Engineer: The target is a putative zinc ribbon domain-containing protein from Bacteroidota.

Target sequence: MEKFCQSCSMPLDSNEIRGTEKDGSKSNEYCIYCYKDGAFTSPNMSMKQMETIVKMQMEKRHIPANIITMAVEALPNLKRWKKNAL

Starting minibinder: SKKELKELVDKVLKAEEDKLIKKEKAAGEEGMSIGGFSLKDFRNFIRDWTKALIRQFLKKNPKFFKKAKKLHMKGKKSAYEVDMMIMEEMAKQ

Predicted starting complex, target first:
Amino acid sequence: MEKFCQSCSMPLDSNEIRGTEKDGSKSNEYCIYCYKDGAFTSPNMSMKQMETIVKMQMEKRHIPANIITMAVEALPNLKRWKKNAL
Amino acid sequence: SKKELKELVDKVLKAEEDKLIKKEKAAGEEGMSIGGFSLKDFRNFIRDWTKALIRQFLKKNPKFFKKAKKLHMKGKKSAYEVDMMIMEEMAKQ
């Protein structure tokens, strides 16, 4: 079953890229870049800031616009960002 | 094969990463951070995401994988040019 980071939408295809809980076990929901030791690595980052960073870095790597749009548009539905947004 | 897929993916990602690092050094961005993340962390993050995308795409498109590998092995396209080929084909999906 394919899983995605609930902070940035990265596919979690291996244990190496999964984040860590406080007890050192691997997260089932977040990647290592977003989540370490049971906490987000950038806890004060807004969803808009995450969107901007993902888009800017993907454009530098020449990722196709349709892929970038898919990643950015997935963000509001992820567990980290899915709150009472208007 | 899985070994051949890994080898092509690694070469493609290495070529793109080298160009990105060179661009960051030229712009004086080496060691900068954005939103609490260093550019190195974001480079590694996007590299791993791109790796997963390319691996999944090539697995699902074995004829395209064979074509891209052949062009690279014959010296007709560099690893970077193959990377761009893959990006263009992914854009059609």

Analyst: All structures and binding changes here are computed predictions, not laboratory measurements.

Engineer: Does M87G compromise predicted binding relative to the starting design?

Analyst: Yes, it compromises it, so the start remains the running best. Binder M87, in helix 4, rests against I63 and P64 in a target loop. The glycine cannot be placed with confidence, but losing that nonpolar side chain is a likely cause.

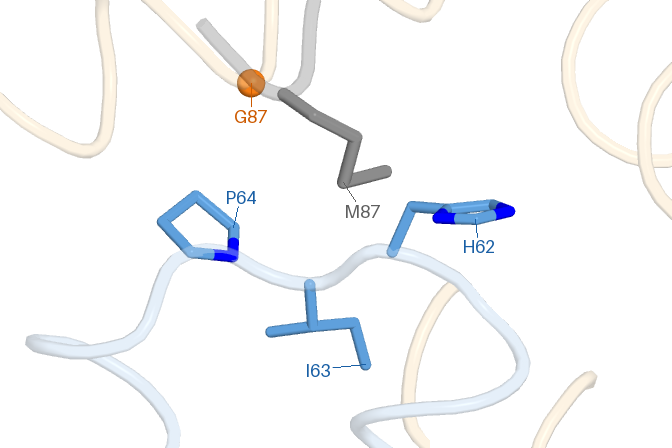
M87G beside target H62, I63 and P64, with the old side chain gray, the new residue orange and the target's residues blue. Only one of the repeated predictions is pictured each time, with dashes for its possible hydrogen bonds; some don't hold up in repeat predictions, and the text doesn't count them.

Engineer: Would you expect F42Q to loosen this binder's hold on the target?

Analyst: No, it is predicted to tighten it greatly, and F42Q is carried forward. In binder helix 2, phenylalanine lies against target I53 and Q57. Glutamine keeps the Q57 contact and adds a hydrogen bond, suggesting that an amide suits this polar neighbor. Binder T50 also gains contact with target R61, and binder L53 with target I63 and I67, which may contribute.

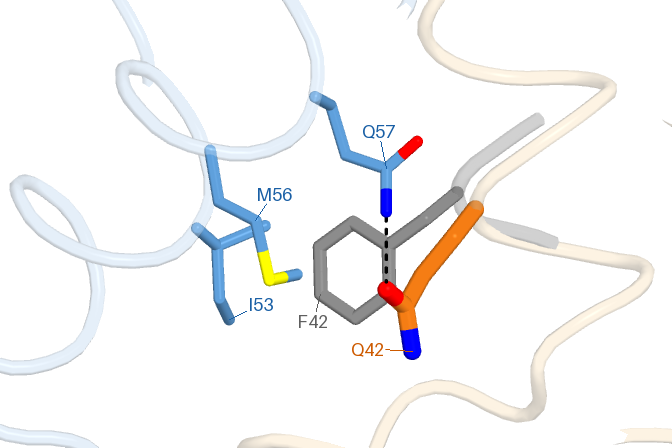
F42Q with target I53, M56 and Q57.

Engineer: Does R47L strengthen or weaken the complex?

Analyst: Neither, in the prediction, so R47 stays. This binder helix 2 arginine only grazes target Y33, and leucine finds no consistent partner. Binder L53 loses target I63 and I67, and binder M87 loses target H62, without evident cost.

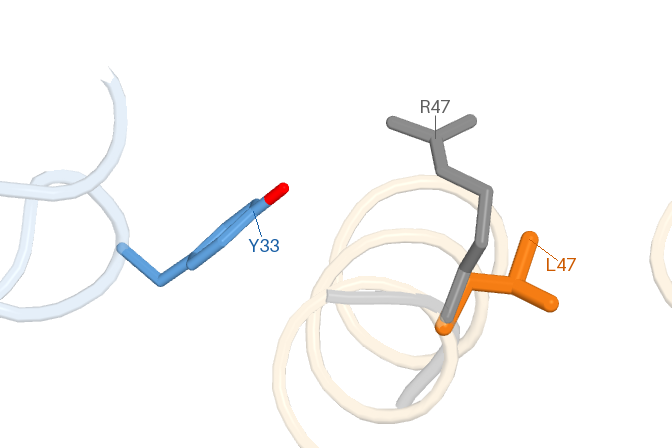
R47L with target Y33.

Engineer: Which better describes the F37M variant: a stronger binder than the running best, or a weaker one?

Analyst: A stronger predicted binder, and the new running best. Binder loop residue F37 touches target Y33, M45 and I53. Methionine keeps M45 and I53, and its flexible chain may fit that nonpolar patch better. Target R61 gains salt bridges with binder E16 and E17 and contact with binder L20, but loses binder T50. Binder G35 gives up its backbone hydrogen bond to target S42, and binder A52 its contact with target P11.

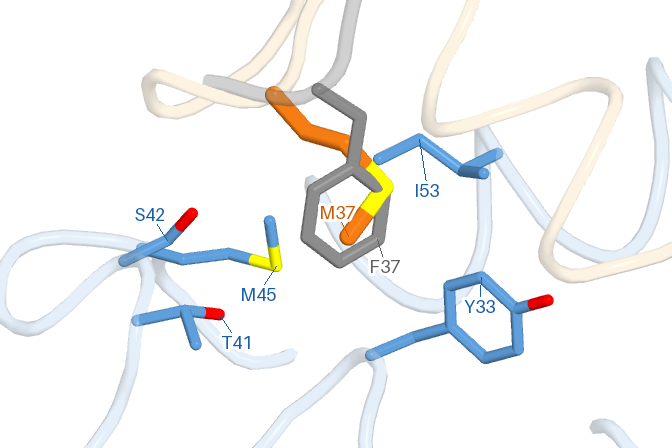
F37M with target Y33, T41, S42, M45 and I53.

Engineer: Does the W49D variant retain, exceed or fall short of the binding of the running best?

Analyst: It is predicted to fall short, so W49 stays. From binder helix 2, tryptophan spans target C8, S9, M10, P11, V54, M58 and A71. Aspartate reaches only M10, and a small charged group probably suits this largely nonpolar surface poorly. Binder N44 also loses its backbone hydrogen bond to target Y33, and binder F45 its contact with target M10.

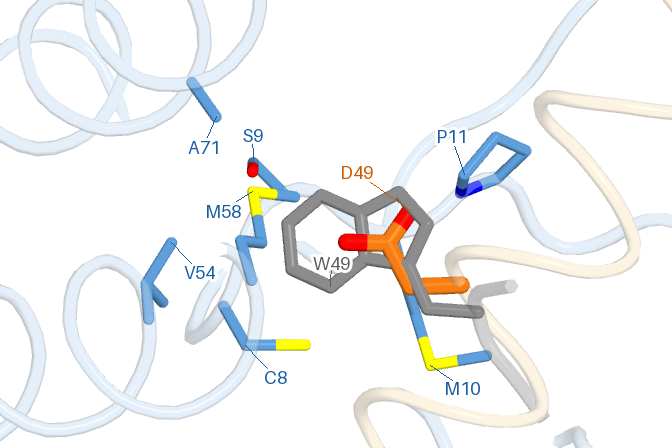
W49D with target C8, S9, M10, P11, V54, M58 and A71.

Engineer: Does E16I compromise binding relative to the running best?

Analyst: No, it is predicted to match it, and E16 stays. This binder helix 1 glutamate forms a salt bridge with target R61, which isoleucine merely brushes. The bridge seems dispensable, perhaps because binder E17 also pairs with that arginine. Meanwhile, binder R47 replaces binder I46 against R61.

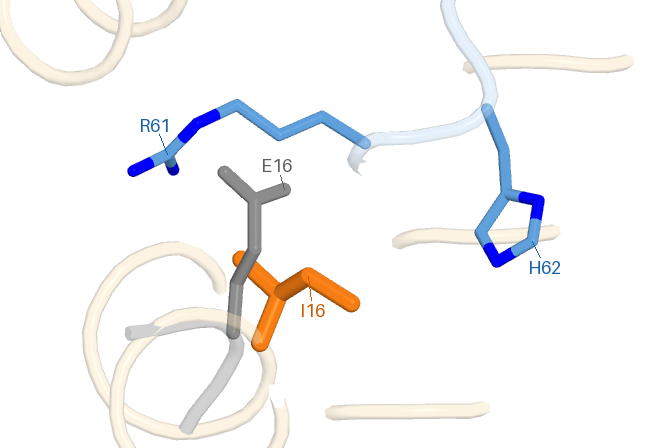
E16I with target R61 and H62.

Engineer: Would you expect L53P/A91S to loosen the hold?

Analyst: No, the modelled hold is about the same, and neither mutation is kept. Binder L53, in helix 2, contacts target I63 and I67, whereas proline just skims I67. In helix 4, serine meets target P64 as alanine does. Among other shifts, binder W49 trades packing against target C8 for hydrogen bonds to the C8 backbone and target S9. Proline usually strains a helix, so these bonds may be compensating.

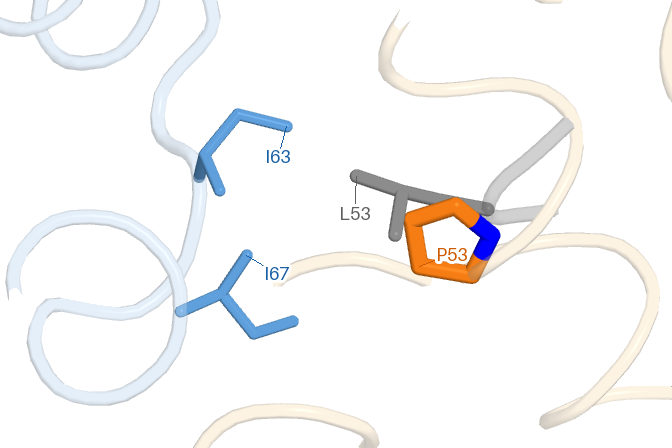
L53P with target I63 and I67.

Engineer: Does M87H/A91M strengthen or weaken the complex?

Analyst: It weakens the predicted complex, so both are dropped. Binder M87 lies against target H62 and I63. Histidine keeps H62 and hydrogen bonds to its backbone but loses I63, while binder position 91 touches target P64 either way. The lost nonpolar contact may be the cost, in line with M87G, though the two mutations are not separated.

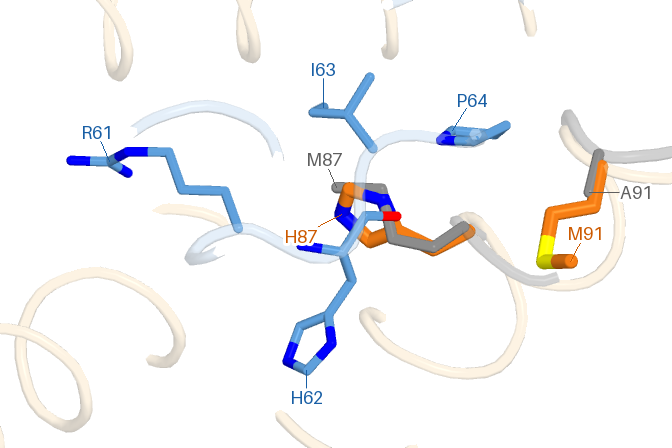
M87H/A91M with target R61, H62, I63 and P64.

Engineer: Is the N44D variant a stronger binder than the running best, or a weaker one?

Analyst: Neither; it is predicted to bind equivalently, and N44 stays. At this binder helix 2 position, both residues sit against target Y33 and make a backbone hydrogen bond to it. That bond needs no particular side chain, which may explain the tolerance.

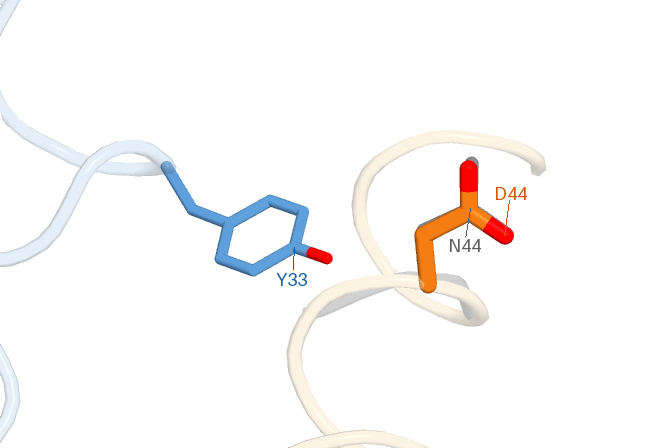
N44D with target Y33.

Engineer: Does I34Y/A52W retain, exceed or fall short of the running best's binding?

Analyst: It exceeds it in the prediction, and both mutations are carried forward. In the binder loop, tyrosine keeps isoleucine's contacts with target Q49 and I53 and adds target T52. In helix 2, alanine hardly reaches target D13, while tryptophan covers target E2, P11 and D13. Broader coverage may help, but this variant cannot credit either mutation alone. Binder G36 also gains a backbone hydrogen bond to target S42 and binder R47 meets target R61, while binder E16 and E29 lose their salt bridges to target R61 and K60.

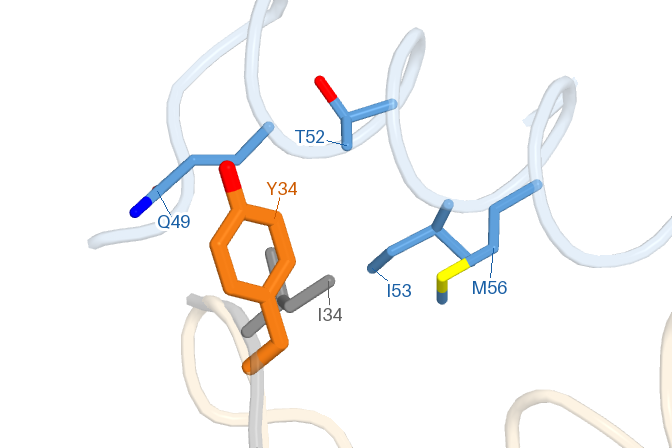
I34Y with target Q49, T52, I53 and M56.

Engineer: Does M37N compromise binding?

Analyst: Yes, predicted binding suffers, so M37 stays. Asparagine exchanges methionine's contacts with target M45 and I53 for a hydrogen bond to target S42, while binder G36 loses its own bond to that serine. The likely result is an uncovered nonpolar patch with little polar gain.

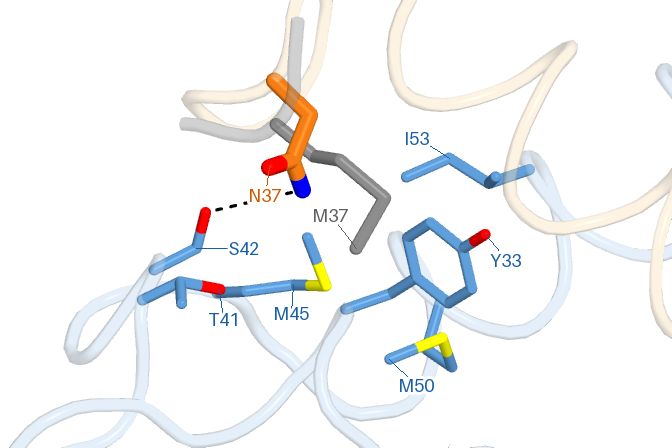
M37N with target Y33, T41, S42, M45, M50 and I53.

Engineer: Would you expect E17T to loosen the hold?

Analyst: No, the expected hold is essentially unchanged, and E17 stays. The salt bridge from binder helix 1 to target R61 becomes a hydrogen bond from threonine, and binder T50 also meets R61. A neutral polar partner appears sufficient here.

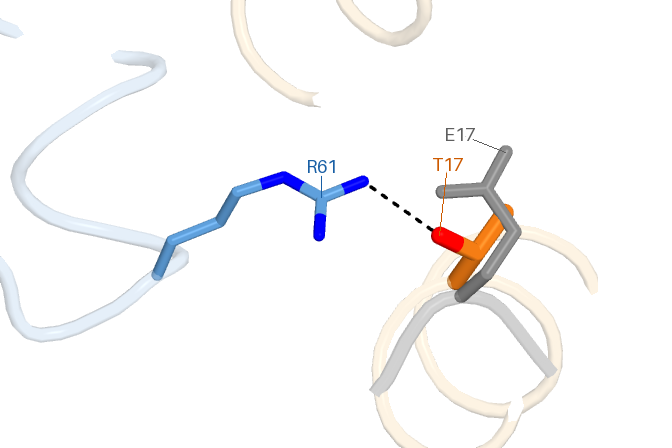
E17T with target R61.

Engineer: Does W52Q strengthen or weaken the complex?

Analyst: It is predicted to do neither, so W52 stays. Glutamine loses tryptophan's contact with target E2 but keeps target P11 and D13, adding a hydrogen bond to the P11 backbone. Binder E16 also regains its salt bridge to target R61. Reaching this target loop may matter more than having an aromatic ring.

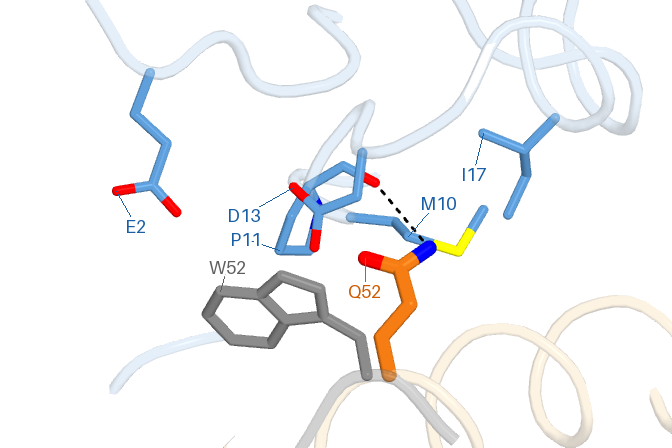
W52Q with target E2, M10, P11, D13 and I17.

Engineer: Which better describes F45M: a stronger binder than the running best, or a weaker one?

Analyst: A stronger one by prediction, and it becomes the running best. Binder F45, in helix 2, touches target C8, Y33, I53 and V54, while methionine keeps only C8 and Y33. The contacts do not explain the gain, though a flexible chain might fit more easily than a rigid ring.

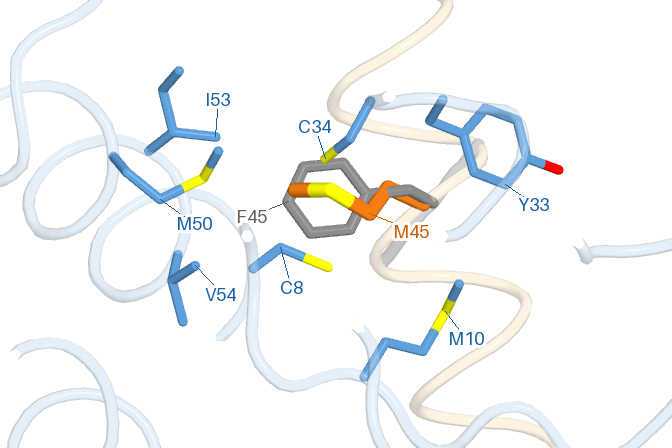
Binder F45M with target C8, M10, Y33, C34, M50, I53 and V54.

Engineer: Does E17Y/M87I retain, exceed or fall short of the running best's binding?

Analyst: It falls far short in the prediction, and neither mutation is kept. Tyrosine lies against target R61 without glutamate's salt bridge. Isoleucine, shorter and branched, only grazes target R61 through P64, where methionine rests on H62 and I63. Contacts shift around both sites: binder L20 and R47 leave target R61 and binder L53 leaves target I63, although binder D83 gains a salt bridge to R61 and binder T50 meets I63. The earlier replacements of M87 make M87I a suspect, but the blame cannot be divided.

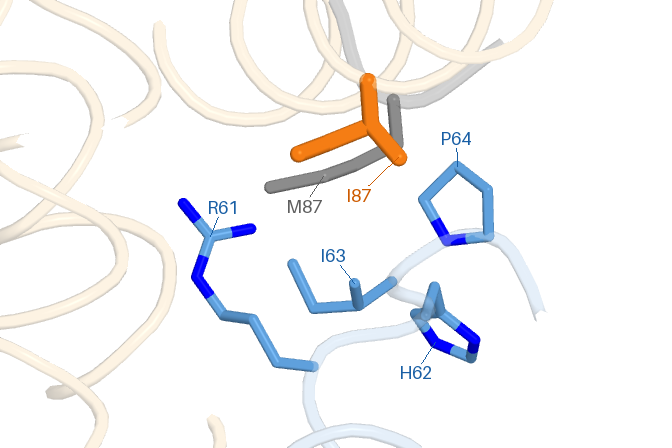
M87I with target R61, H62, I63 and P64.

Engineer: Does going back with Y34I compromise binding?

Analyst: No, its computed binding matches the running best, and Y34 stays. Isoleucine loses target T52 but keeps target Q49 and I53, and the salt bridges from binder E16 and E29 to target R61 and K60 return. Tyrosine seems unnecessary here, hinting that A52W mattered more in the earlier pair.

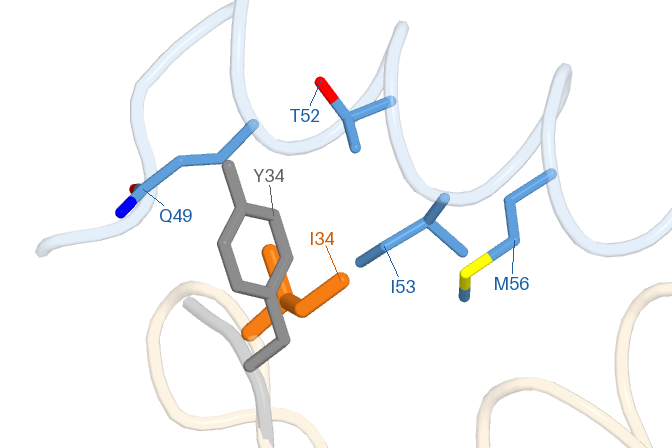
Y34I with target Q49, T52, I53 and M56.

Engineer: Would you expect I46W to loosen the hold?

Analyst: Yes, the predicted hold loosens greatly, so I46 stays. In binder helix 2, isoleucine contacts target Q57 and M58, and tryptophan adds target V54. However, binder M37 loses target I53, and binder E17 and R47 lose target R61, though binder E16 pairs with that arginine instead. The bulky ring may crowd the target helix and unsettle its other contacts.

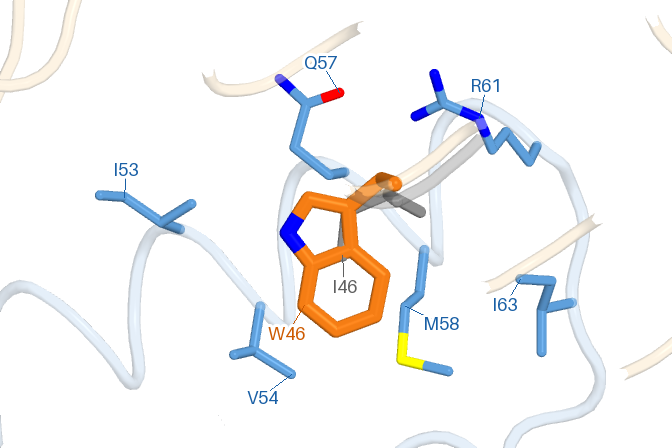
I46W with target I53, V54, Q57, M58, R61 and I63.

Engineer: Which design is best overall?

Analyst: The one carrying I34Y/F37M/F42Q/F45M/A52W. It is predicted to bind far better than the start, and its interface is modelled with confidence.

Final sequence: SKKELKELVDKVLKAEEDKLIKKEKAAGEEGMSYGGMSLKDQRNMIRDWTKWLIRQFLKKNPKFFKKAKKLHMKGKKSAYEVDMMIMEEMAKQ

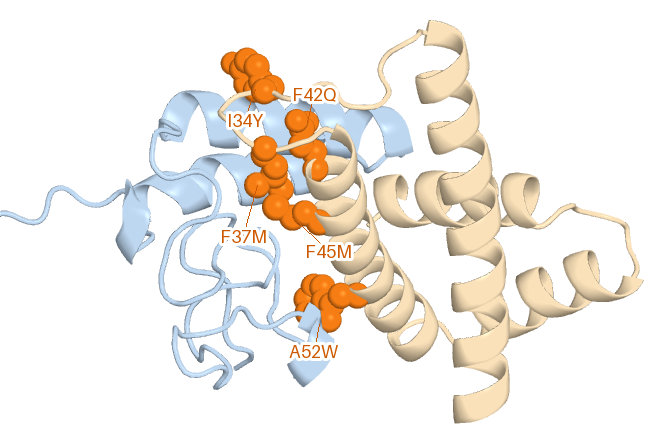
The whole final complex, with the target pale blue, the binder pale orange and side chains that differ from the start as orange spheres.

Engineer: What does this target want from a binder?

Analyst: The predictions favor an interface built around binder helix 2. It has tryptophan at 49 across the target's C8 to P11 loop and neighboring helices, glutamine at 42 hydrogen bonding to target Q57, methionine at 45 against target C8 and Y33, and a compact isoleucine at 46. At binder position 52, tryptophan and glutamine both reach target P11 and D13 and fare alike.

On either side, they favor flexible nonpolar side chains: binder M37 against target M45 and I53, and binder M87 against target H62 and I63. Binder positions 16, 17, 34, 44 and 47 each tolerate the single substitution tried against the running best, so individual salt bridges to target R61 appear replaceable.

They disfavor a small charged residue at binder position 49, a short polar one at 37 and a bulky ring at 46, and every variant replacing M87 fares worse. Added contacts alone are a poor guide, since a new hydrogen bond or a larger ring can come at the expense of packing that is already there.